# Minibinder design against the Pseudomonas syringae group zeta toxin domain-containing protein

Target sequence: MSLDQQAFQDFFTSHPLIVREQLGAQAEHFTVVGQSLMIDAIQINSYHSSVVADFIRHQLLEQAASFTFETVMSDRSKVDFIKKARSLGYRTYLYFVSTEAPEININRVAIRVGEGGHDVKPETIRARYHRCLALLPEAIQASSRAYLFDNSGAEAELEVEITDALAVEYKFDDVTEWCSSAIDALDQLVTHS

Starting binder sequence: DDDDADVGLGIRVVDPDADDATGPNTIALVPPDKVSPEEDDDLGRRLARAVLRAVNRALRALR

Predicted complex (target, then binder):
Amino acid sequence: MSLDQQAFQDFFTSHPLIVREQLGAQAEHFTVVGQSLMIDAIQINSYHSSVVADFIRHQLLEQAASFTFETVMSDRSKVDFIKKARSLGYRTYLYFVSTEAPEININRVAIRVGEGGHDVKPETIRARYHRCLALLPEAIQASSRAYLFDNSGAEAELEVEITDALAVEYKFDDVTEWCSSAIDALDQLVTHS
Amino acid sequence: DDDDADVGLGIRVVDPDADDATGPNTIALVPPDKVSPEEDDDLGRRLARAVLRAVNRALRALR
């Protein structure tokens, strides 16, 4: 993978996260040397990691590489990235995991915290849950293939496979409500586009 | 086991906010000259099985 100092500098300083958090001046601490990104005189935080990951994804896309990424997908920028990849001729595959209720997610986080894991406030979990589901129809539309997994119970299940936003294969007679709602919303989206 | 983690798609980029116990979503991106239409179904479903196994491993870890 080839990296460019000016490309990184422009990407960093214009990145919505960096603009929002007013961190643009920190760009001077990042230097591209060959194929490496060097960081000097600052501590790395989650904003830096997110921006670097996003830069790497854009570089991989421009160099026609195969890759995967994992995300909560609670921000439109991730859907926009899938759309960009599709516009460049990429095959895009979405593997989406959700539950029937944010309370399930809240409980699982609470268990994780009891075992020393990272805590997330219930209100944040609820907001992300709803934002992810709101973005899902558009994400499916941008995907060559999409797979919806329900993680509500003791074992996760593949509920729906969607090909080219049109061919829907239900894996059960009665799929979960969030899956059926997503397909209904996809149908509305496809019909009006 | 190779089918569980990475079905030969190369580089894996993990978003920092993907540490949520709600399970991260996975997006795979393959350029048009690296997958034929015939391979598309197979690749998609192989990765789906790997994702399913990974989610179930995480669920078992919550006991």
């Amino acid at each position: 993978m080839s990296l460019d100092q000016q490309a990184f500098q422009d990407f960093f300083t214009s990145h919505p996260l960096i603009v929002r958090e007013q961190l643009g001046a920190q760009a001077e601490h990042f230097t591209v040397v060959g194929q490496s990104l060097m960081i000097d005189a600052i501590q790395i935080n989650s904003y830096h990691s997110s921006v670097v990951a996003d830069f790497i994804r854009h570089q991989l896309l421009e160099q026609a590489a195969s890759f995967t990424f994992e995300t909560v997908m609670s921000d439109r920028s991730k859907v926009d990235f899938i759309k960009k990849a599709r516009s460049l001729g990429y095959r895009t595959y979405l593997y989406f995991v959700s539950t029937e209720a944010p309370e399930i997610n809240i409980n699982r986080v609470a268990i994780r915290v009891g075992e020393g894991g990272h805590d997330v406030k219930p209100e944040t979990i609820r907001a992300r849950y709803h934002r992810c589901l709101a973005l899902l129809p558009e994400a499916i539309q941008a995907s060559s293939r999409a797979y919806l997994f329900d993680n509500s119970g003791a074992e996760a299940e593949l509920e729906v496979e969607i090909t080219d936003a049109l061919a829907v294969e239900y894996k059960f007679d009665d799929v979960t409500e969030w899956c059926s709602s997503a397909i209904d919303a996809l149908d509305q989206l496809v019909t009006h586009s | 086991d190779d089918d569980d983690a990475d079905v030969g798609l190369g580089i894996r980029v993990v978003d920092p906010d993907a540490d949520d116990a709600t399970g991260p979503n996975t997006i795979a991106l393959v350029p048009p000259d690296k997958v034929s239409p015939e391979e598309d179904d197979d690749l998609g479903r192989r990765l789906a099985r790997a994702v399913l196994r990974a989610v179930n491993r995480a669920l078992r870890a919550l006991r």

All structures and outcomes here are computed predictions, and none has been checked by experiment.

## The binder's strands and their surroundings

The first candidate changes binder Asp15 to Asn, Leu29 to Phe and Ala61 to Asn. Asp15 forms a salt bridge with target Lys78, Leu29 sits among target Phe67, Phe69 and Tyr90, and Ala61 grazes target Glu115. It ranks worse than the parent, the best design so far. Phe29 keeps those aromatic neighbors, but Asn15 loses the salt bridge and hydrogen bonds, a plausible cost.

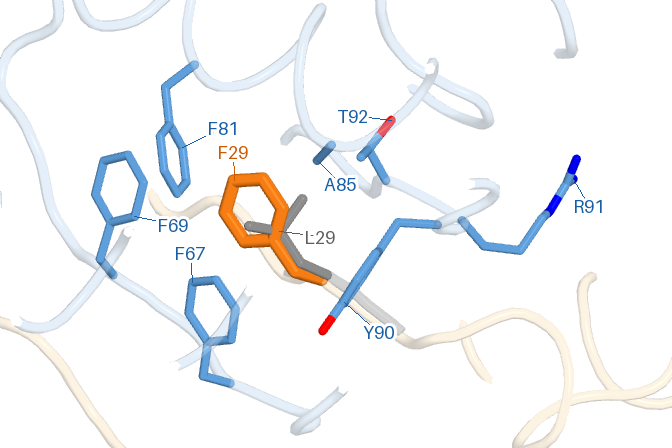
Leu29 to Phe, with the old side chain gray, the new one orange, and target residues including Phe67, Phe69 and Tyr90 blue. In every panel, a dashed line is a polar contact in that particular model; some don't hold up in repeat predictions, and the text doesn't count them.

Leu9 to Phe, Arg12 to Asp and Leu29 to Ile alter binder residues that meet target Thr68, Glu70 and the aromatic cluster, respectively. Predicted binding is much weaker. Asp12 puts a like charge beside Glu70 in place of a salt bridge, and Ile29 loses target Phe69 and Phe81; both may contribute.

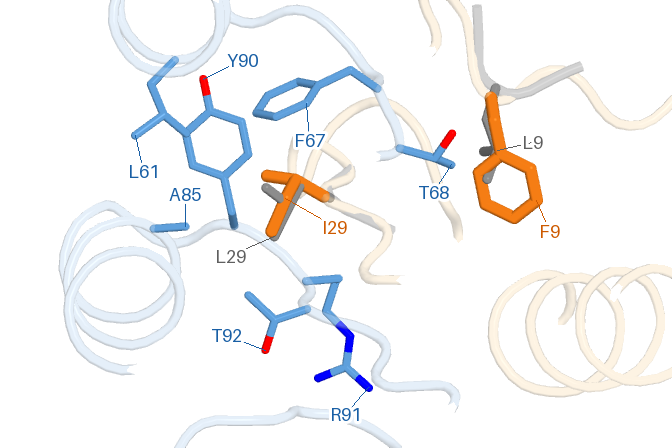
Leu29 to Ile and Leu9 to Phe, with target Phe67, Thr68 and Tyr90.

Leu29 to Ile recurs with Leu9 to Lys and Leu43 to Met, a helix position against target Tyr93. This candidate ranks far worse. Met43 keeps its contact, Lys9 has no stable partner, and Ile29 again loses target Phe81. Branching near the backbone may fit position 29 poorly, though no candidate isolates it.

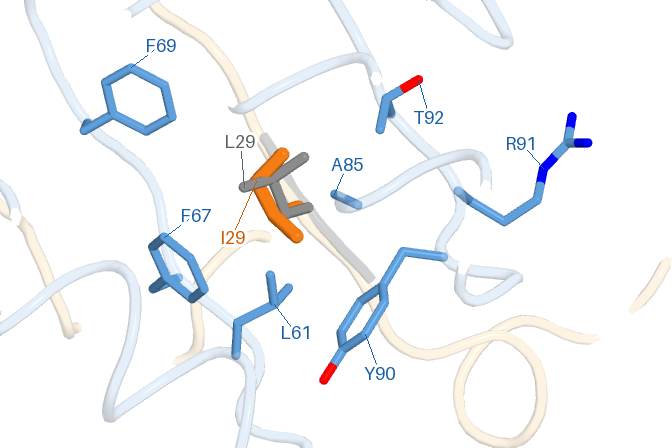
Leu29 to Ile, with target Phe67, Phe69 and Tyr90.

Next come Val30 to Tyr, Leu59 to Met and Ala61 to Val. On the second strand, Val30 rests on target Tyr93, while helical Leu59 meets target Asn151 and Glu155. The set is computed to be strongly unfavorable. Tyr30 adds target Ser66 and Met59 trades Glu155 for Arg108, but several binder loop contacts disappear, perhaps to accommodate the larger ring.

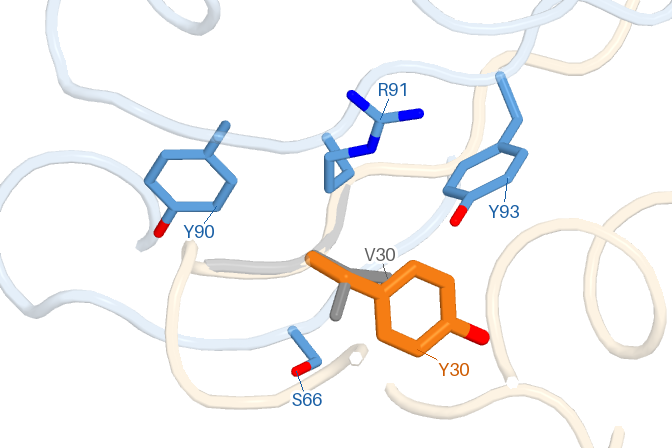
Val30 to Tyr, with target Ser66, Arg91 and Tyr93.

Leu9 to Ala, Ile11 to Val and Pro31 to Asn replace residues touching target Thr68, Leu60, and the Ala64 to Ser66 loop plus Tyr90, respectively. Together they are predicted to diminish binding. Ala9 shifts to Ser66, Val11 keeps Leu60, and Asn31 exchanges packing for hydrogen bonds, which may not compensate for the lost ring.

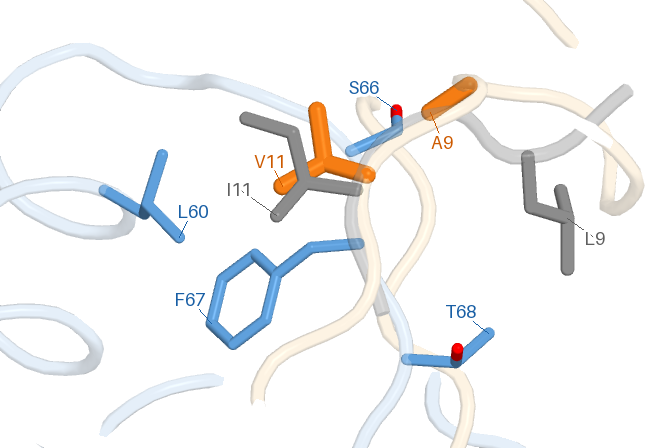
Ile11 to Val and Leu9 to Ala, with target Leu60, Ser66 and Thr68.

Another candidate combines Asp17 to Asn, Lys34 to Leu and Leu59 to Ile. Asp17 skims target Thr71 and Val72, Lys34 skims target Ala64 and Ser66, and Leu59 lies against target Asn151 and Glu155. It ranks far worse. The binder cannot be placed reliably, so contacts offer no explanation.

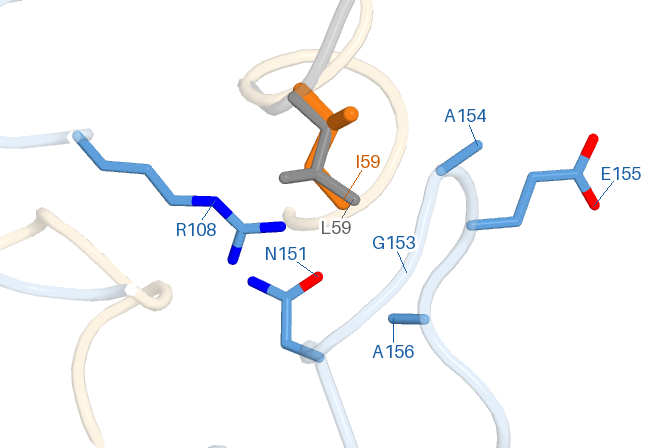
Leu59 to Ile, with target Arg108, Asn151 and Glu155.

Leu9 to Ile, beside target Thr68, accompanies two strand substitutions, Val13 to Tyr and Ile27 to Lys. Val13 touches target Ala53, Arg57 and Phe69, and Ile27 nestles against target Phe69, Ile82 and Leu94. Predicted binding is far weaker. Strand pairing survives, but Lys27 brings a charge into a nonpolar site, which is probably costly, and Tyr13 loses Arg57.

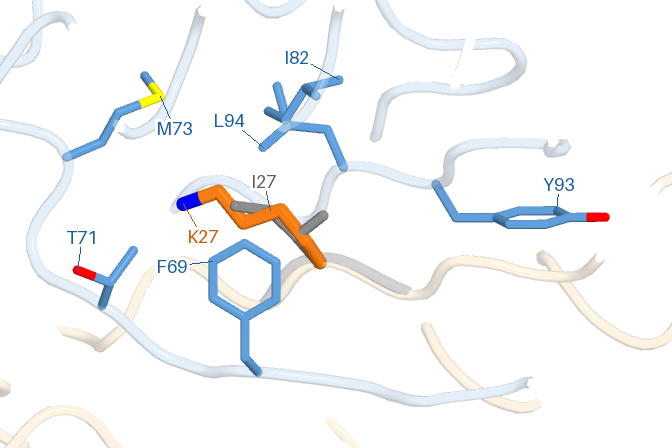
Ile27 to Lys, with target Phe69, Ile82 and Leu94.

## The long helix over the target's sheet

Pro32 to Ile, Asp40 to Ala and Ala61 to Ile are tried together. Pro32 touches target Gly89, while Asp40 pairs with target Arg91 and Arg145 and hydrogen-bonds to Tyr93. The result is computed to be unfavorable. Ile32 gains a backbone hydrogen bond to Gly89, but losing both salt bridges at position 40 likely outweighs it. Backbone pairing with target Glu70 also goes.

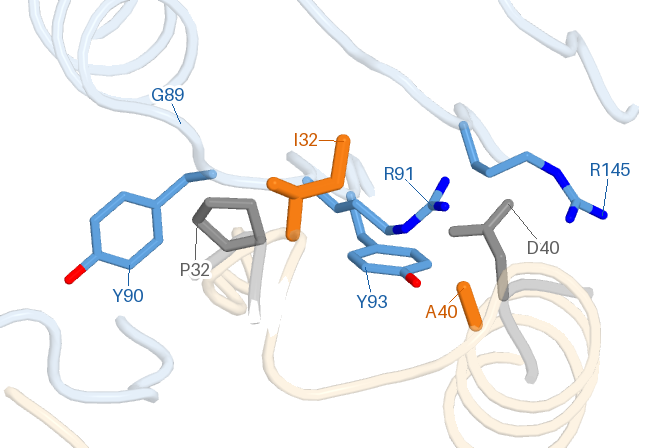
Asp40 to Ala and Pro32 to Ile, with target Gly89, Arg91 and Arg145.

The next substitutions are Val14 to Ile, Pro24 to Val and Gly44 to Ala. Val14 and Pro24 only brush target Glu70, and Gly44 makes a backbone hydrogen bond to target Tyr95. The candidate ranks better and becomes the parent. Val24 settles against Glu70, and Ala44 adds packing with target Tyr93, Arg145 and Tyr147. Its methyl may fill a small gap while steadying the helix, though its share is not isolated.

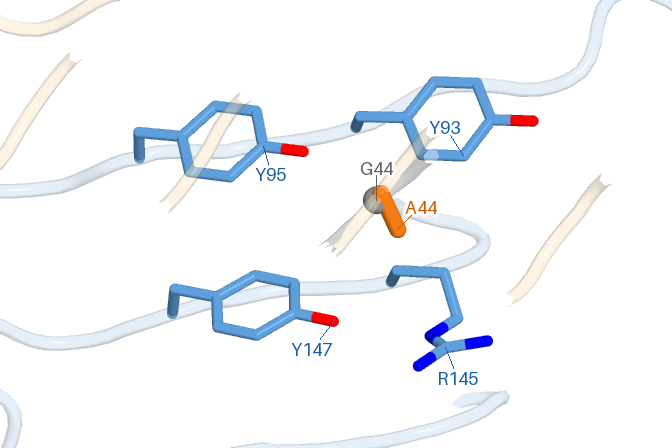
Gly44 to Ala, with target Tyr93, Tyr95, Arg145 and Tyr147.

On this parent, Asp15 to His, Ala44 to Met and Val55 to Phe replace the partner of target Arg57 and Lys78, the newly packed alanine, and a contact with target Ala156. Predicted binding is much weaker, and no dependable bound arrangement emerges. Lost charge pairing and crowding under the helix are possible causes, but no contacts confirm them.

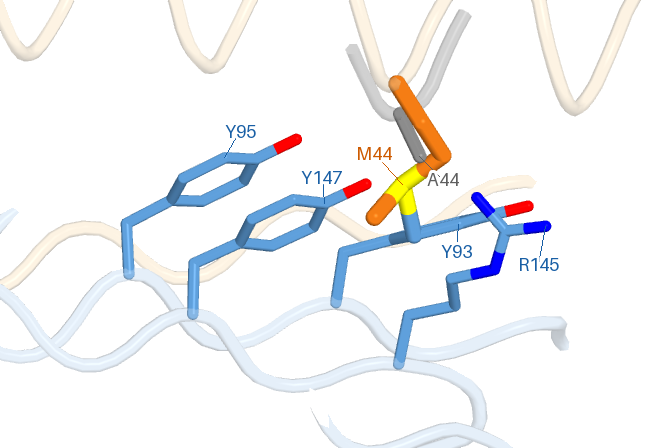
Ala44 to Met, with target Tyr93, Tyr95, Arg145 and Tyr147.

## The second strand

Val24 to Glu, Thr26 to Ala and Ile27 to Ser affect contacts with target Glu70, Tyr95 and the nonpolar site around Ile82, respectively. They are predicted to diminish binding sharply. Glu24 approaches the like-charged Glu70, Ala26 loses its Tyr95 packing, and Ser27 no longer reaches Ile82 or Leu94. Backbone pairing persists, suggesting it is insufficient alone.

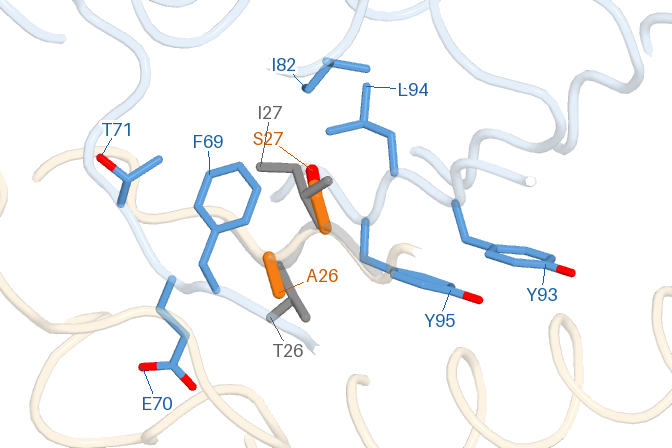
Ile27 to Ser and Thr26 to Ala, with target Phe69, Ile82, Leu94 and Tyr95.

Ile11 to Val, Ile27 to Pro and Leu29 to Met vary the nonpolar residues facing target Leu60, Phe67 and Phe69. The ranking is essentially unchanged. Val11 loses target Phe67 and Pro27 loses target Leu94, while Met29 stays in the aromatic cluster. All keep their backbone hydrogen bonds, so some nonpolar exchanges appear tolerable. None is carried forward.

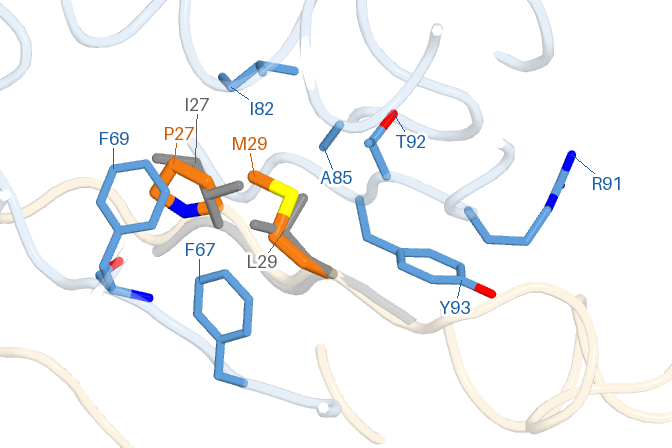
Leu29 to Met and Ile27 to Pro, with target Phe67, Phe69 and Ile82.

## The binder's ends and polar contacts

In the N-terminal loop, Ala5 to Glu and Gly8 to Leu join Leu9 to Pro. Of the old residues, only Leu9 has a steady partner, target Thr68. The combination is predicted to boost binding and becomes the parent. Leu8 and Pro9 both lie against Thr68, Glu5 remains free, and binder Ile11 loses its packing. Added contact and a stiffer loop may explain the gain.

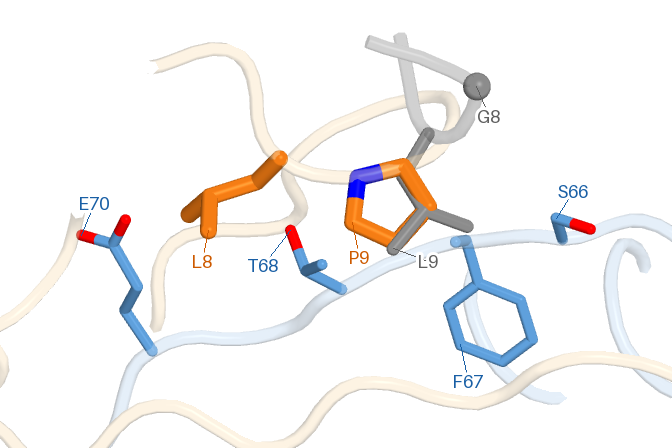
Leu9 to Pro and Gly8 to Leu, with target Ser66, Phe67 and Thr68.

Lys34 to Glu, Asp41 to Asn and Leu62 to Phe follow. Lys34 grazes target Ser66, Asp41 forms a salt bridge with target Arg145, and Leu62 touches target Arg108. Predicted binding is about the same, so the parent stays. Glu34 and Asn41 hydrogen-bond to those neighbors and Phe62 adds target Ile111, perhaps offsetting the lost salt bridge.

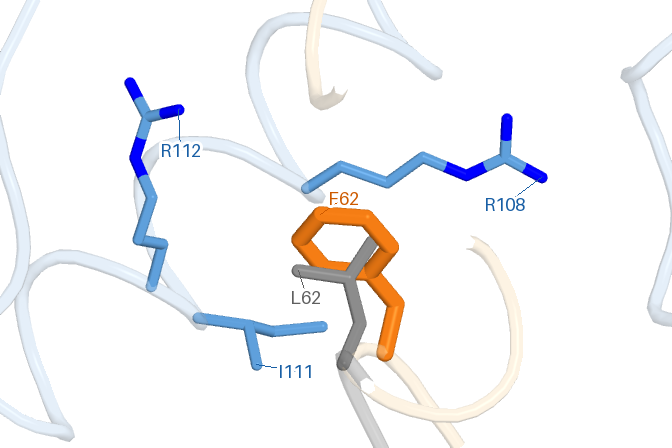
Leu62 to Phe, with target Arg108, Ile111 and Arg112.

Another candidate carries Ile14 to Arg, Asn25 to Asp and Leu47 to Ala. Ile14 rests on target Glu70, Asn25 hydrogen-bonds to the target backbone at Thr71, Val72 and Val97, and Leu47 touches target Tyr95. It ranks better and is kept. Arg14 forms a salt bridge with Glu70, Asp25 bonds to the backbone of target Met73 and Val97, and Ala47 still reaches Tyr95. The new charge pair and rearranged hydrogen bonds may both help.

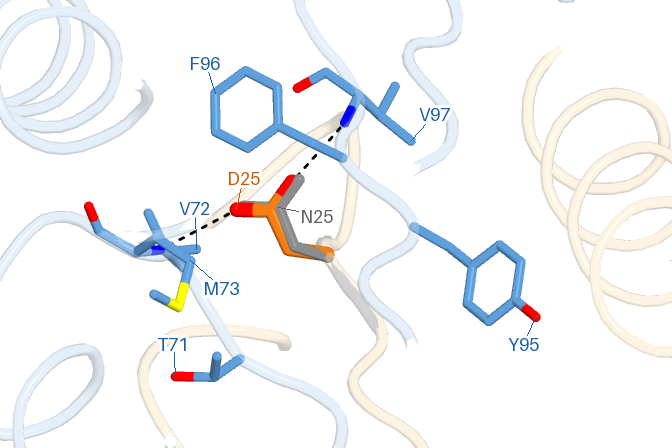
Asn25 to Asp, with target Thr71, Met73, Phe96 and Val97.

## The interface as a whole

This last candidate is the best overall and ranks far better than the start, with a confidently predicted interface. It carries the new residues Glu5, Leu8, Pro9, Arg14, Val24, Asp25, Ala44 and Ala47.

Final binder sequence: DDDDEDVLPGIRVRDPDADDATGVDTIALVPPDKVSPEEDDDLARRAARAVLRAVNRALRALR

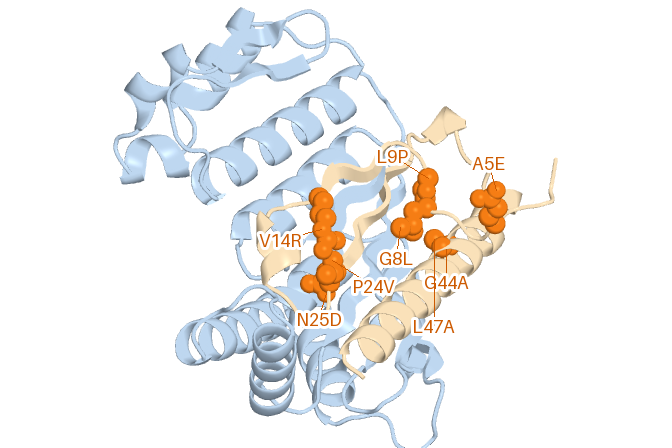
The final complex, with the target pale blue, the binder pale orange, and side chains that differ from the start as orange spheres.

The predictions favor a binder whose strands pair with target Phe67 through Thr71 and Arg91 through Tyr95, with a helix covering the sheet. Because substitutions come in groups, preferences at single positions are inferences.

Binder positions 27 and 29 suit nonpolar side chains, with Ile and Leu retained and Pro and Met tolerated together. Small Ala44 fits against the target's tyrosines, and Leu8 with Pro9 suits the loop beside target Thr68. Charges should complement the target: binder Arg12 and Arg14 at target Glu70, binder Asp15 at target Arg57 and Lys78, and binder Asp40 at target Arg91 and Arg145. Position 25 suits a short polar side chain that can bond to the target backbone.

The predictions disfavor candidates that put acids beside target Glu70, remove binder Asp15, Pro31 or Asp40, or introduce a polar residue at 27, Ile at 29, or bulk at 13, 30 or 44.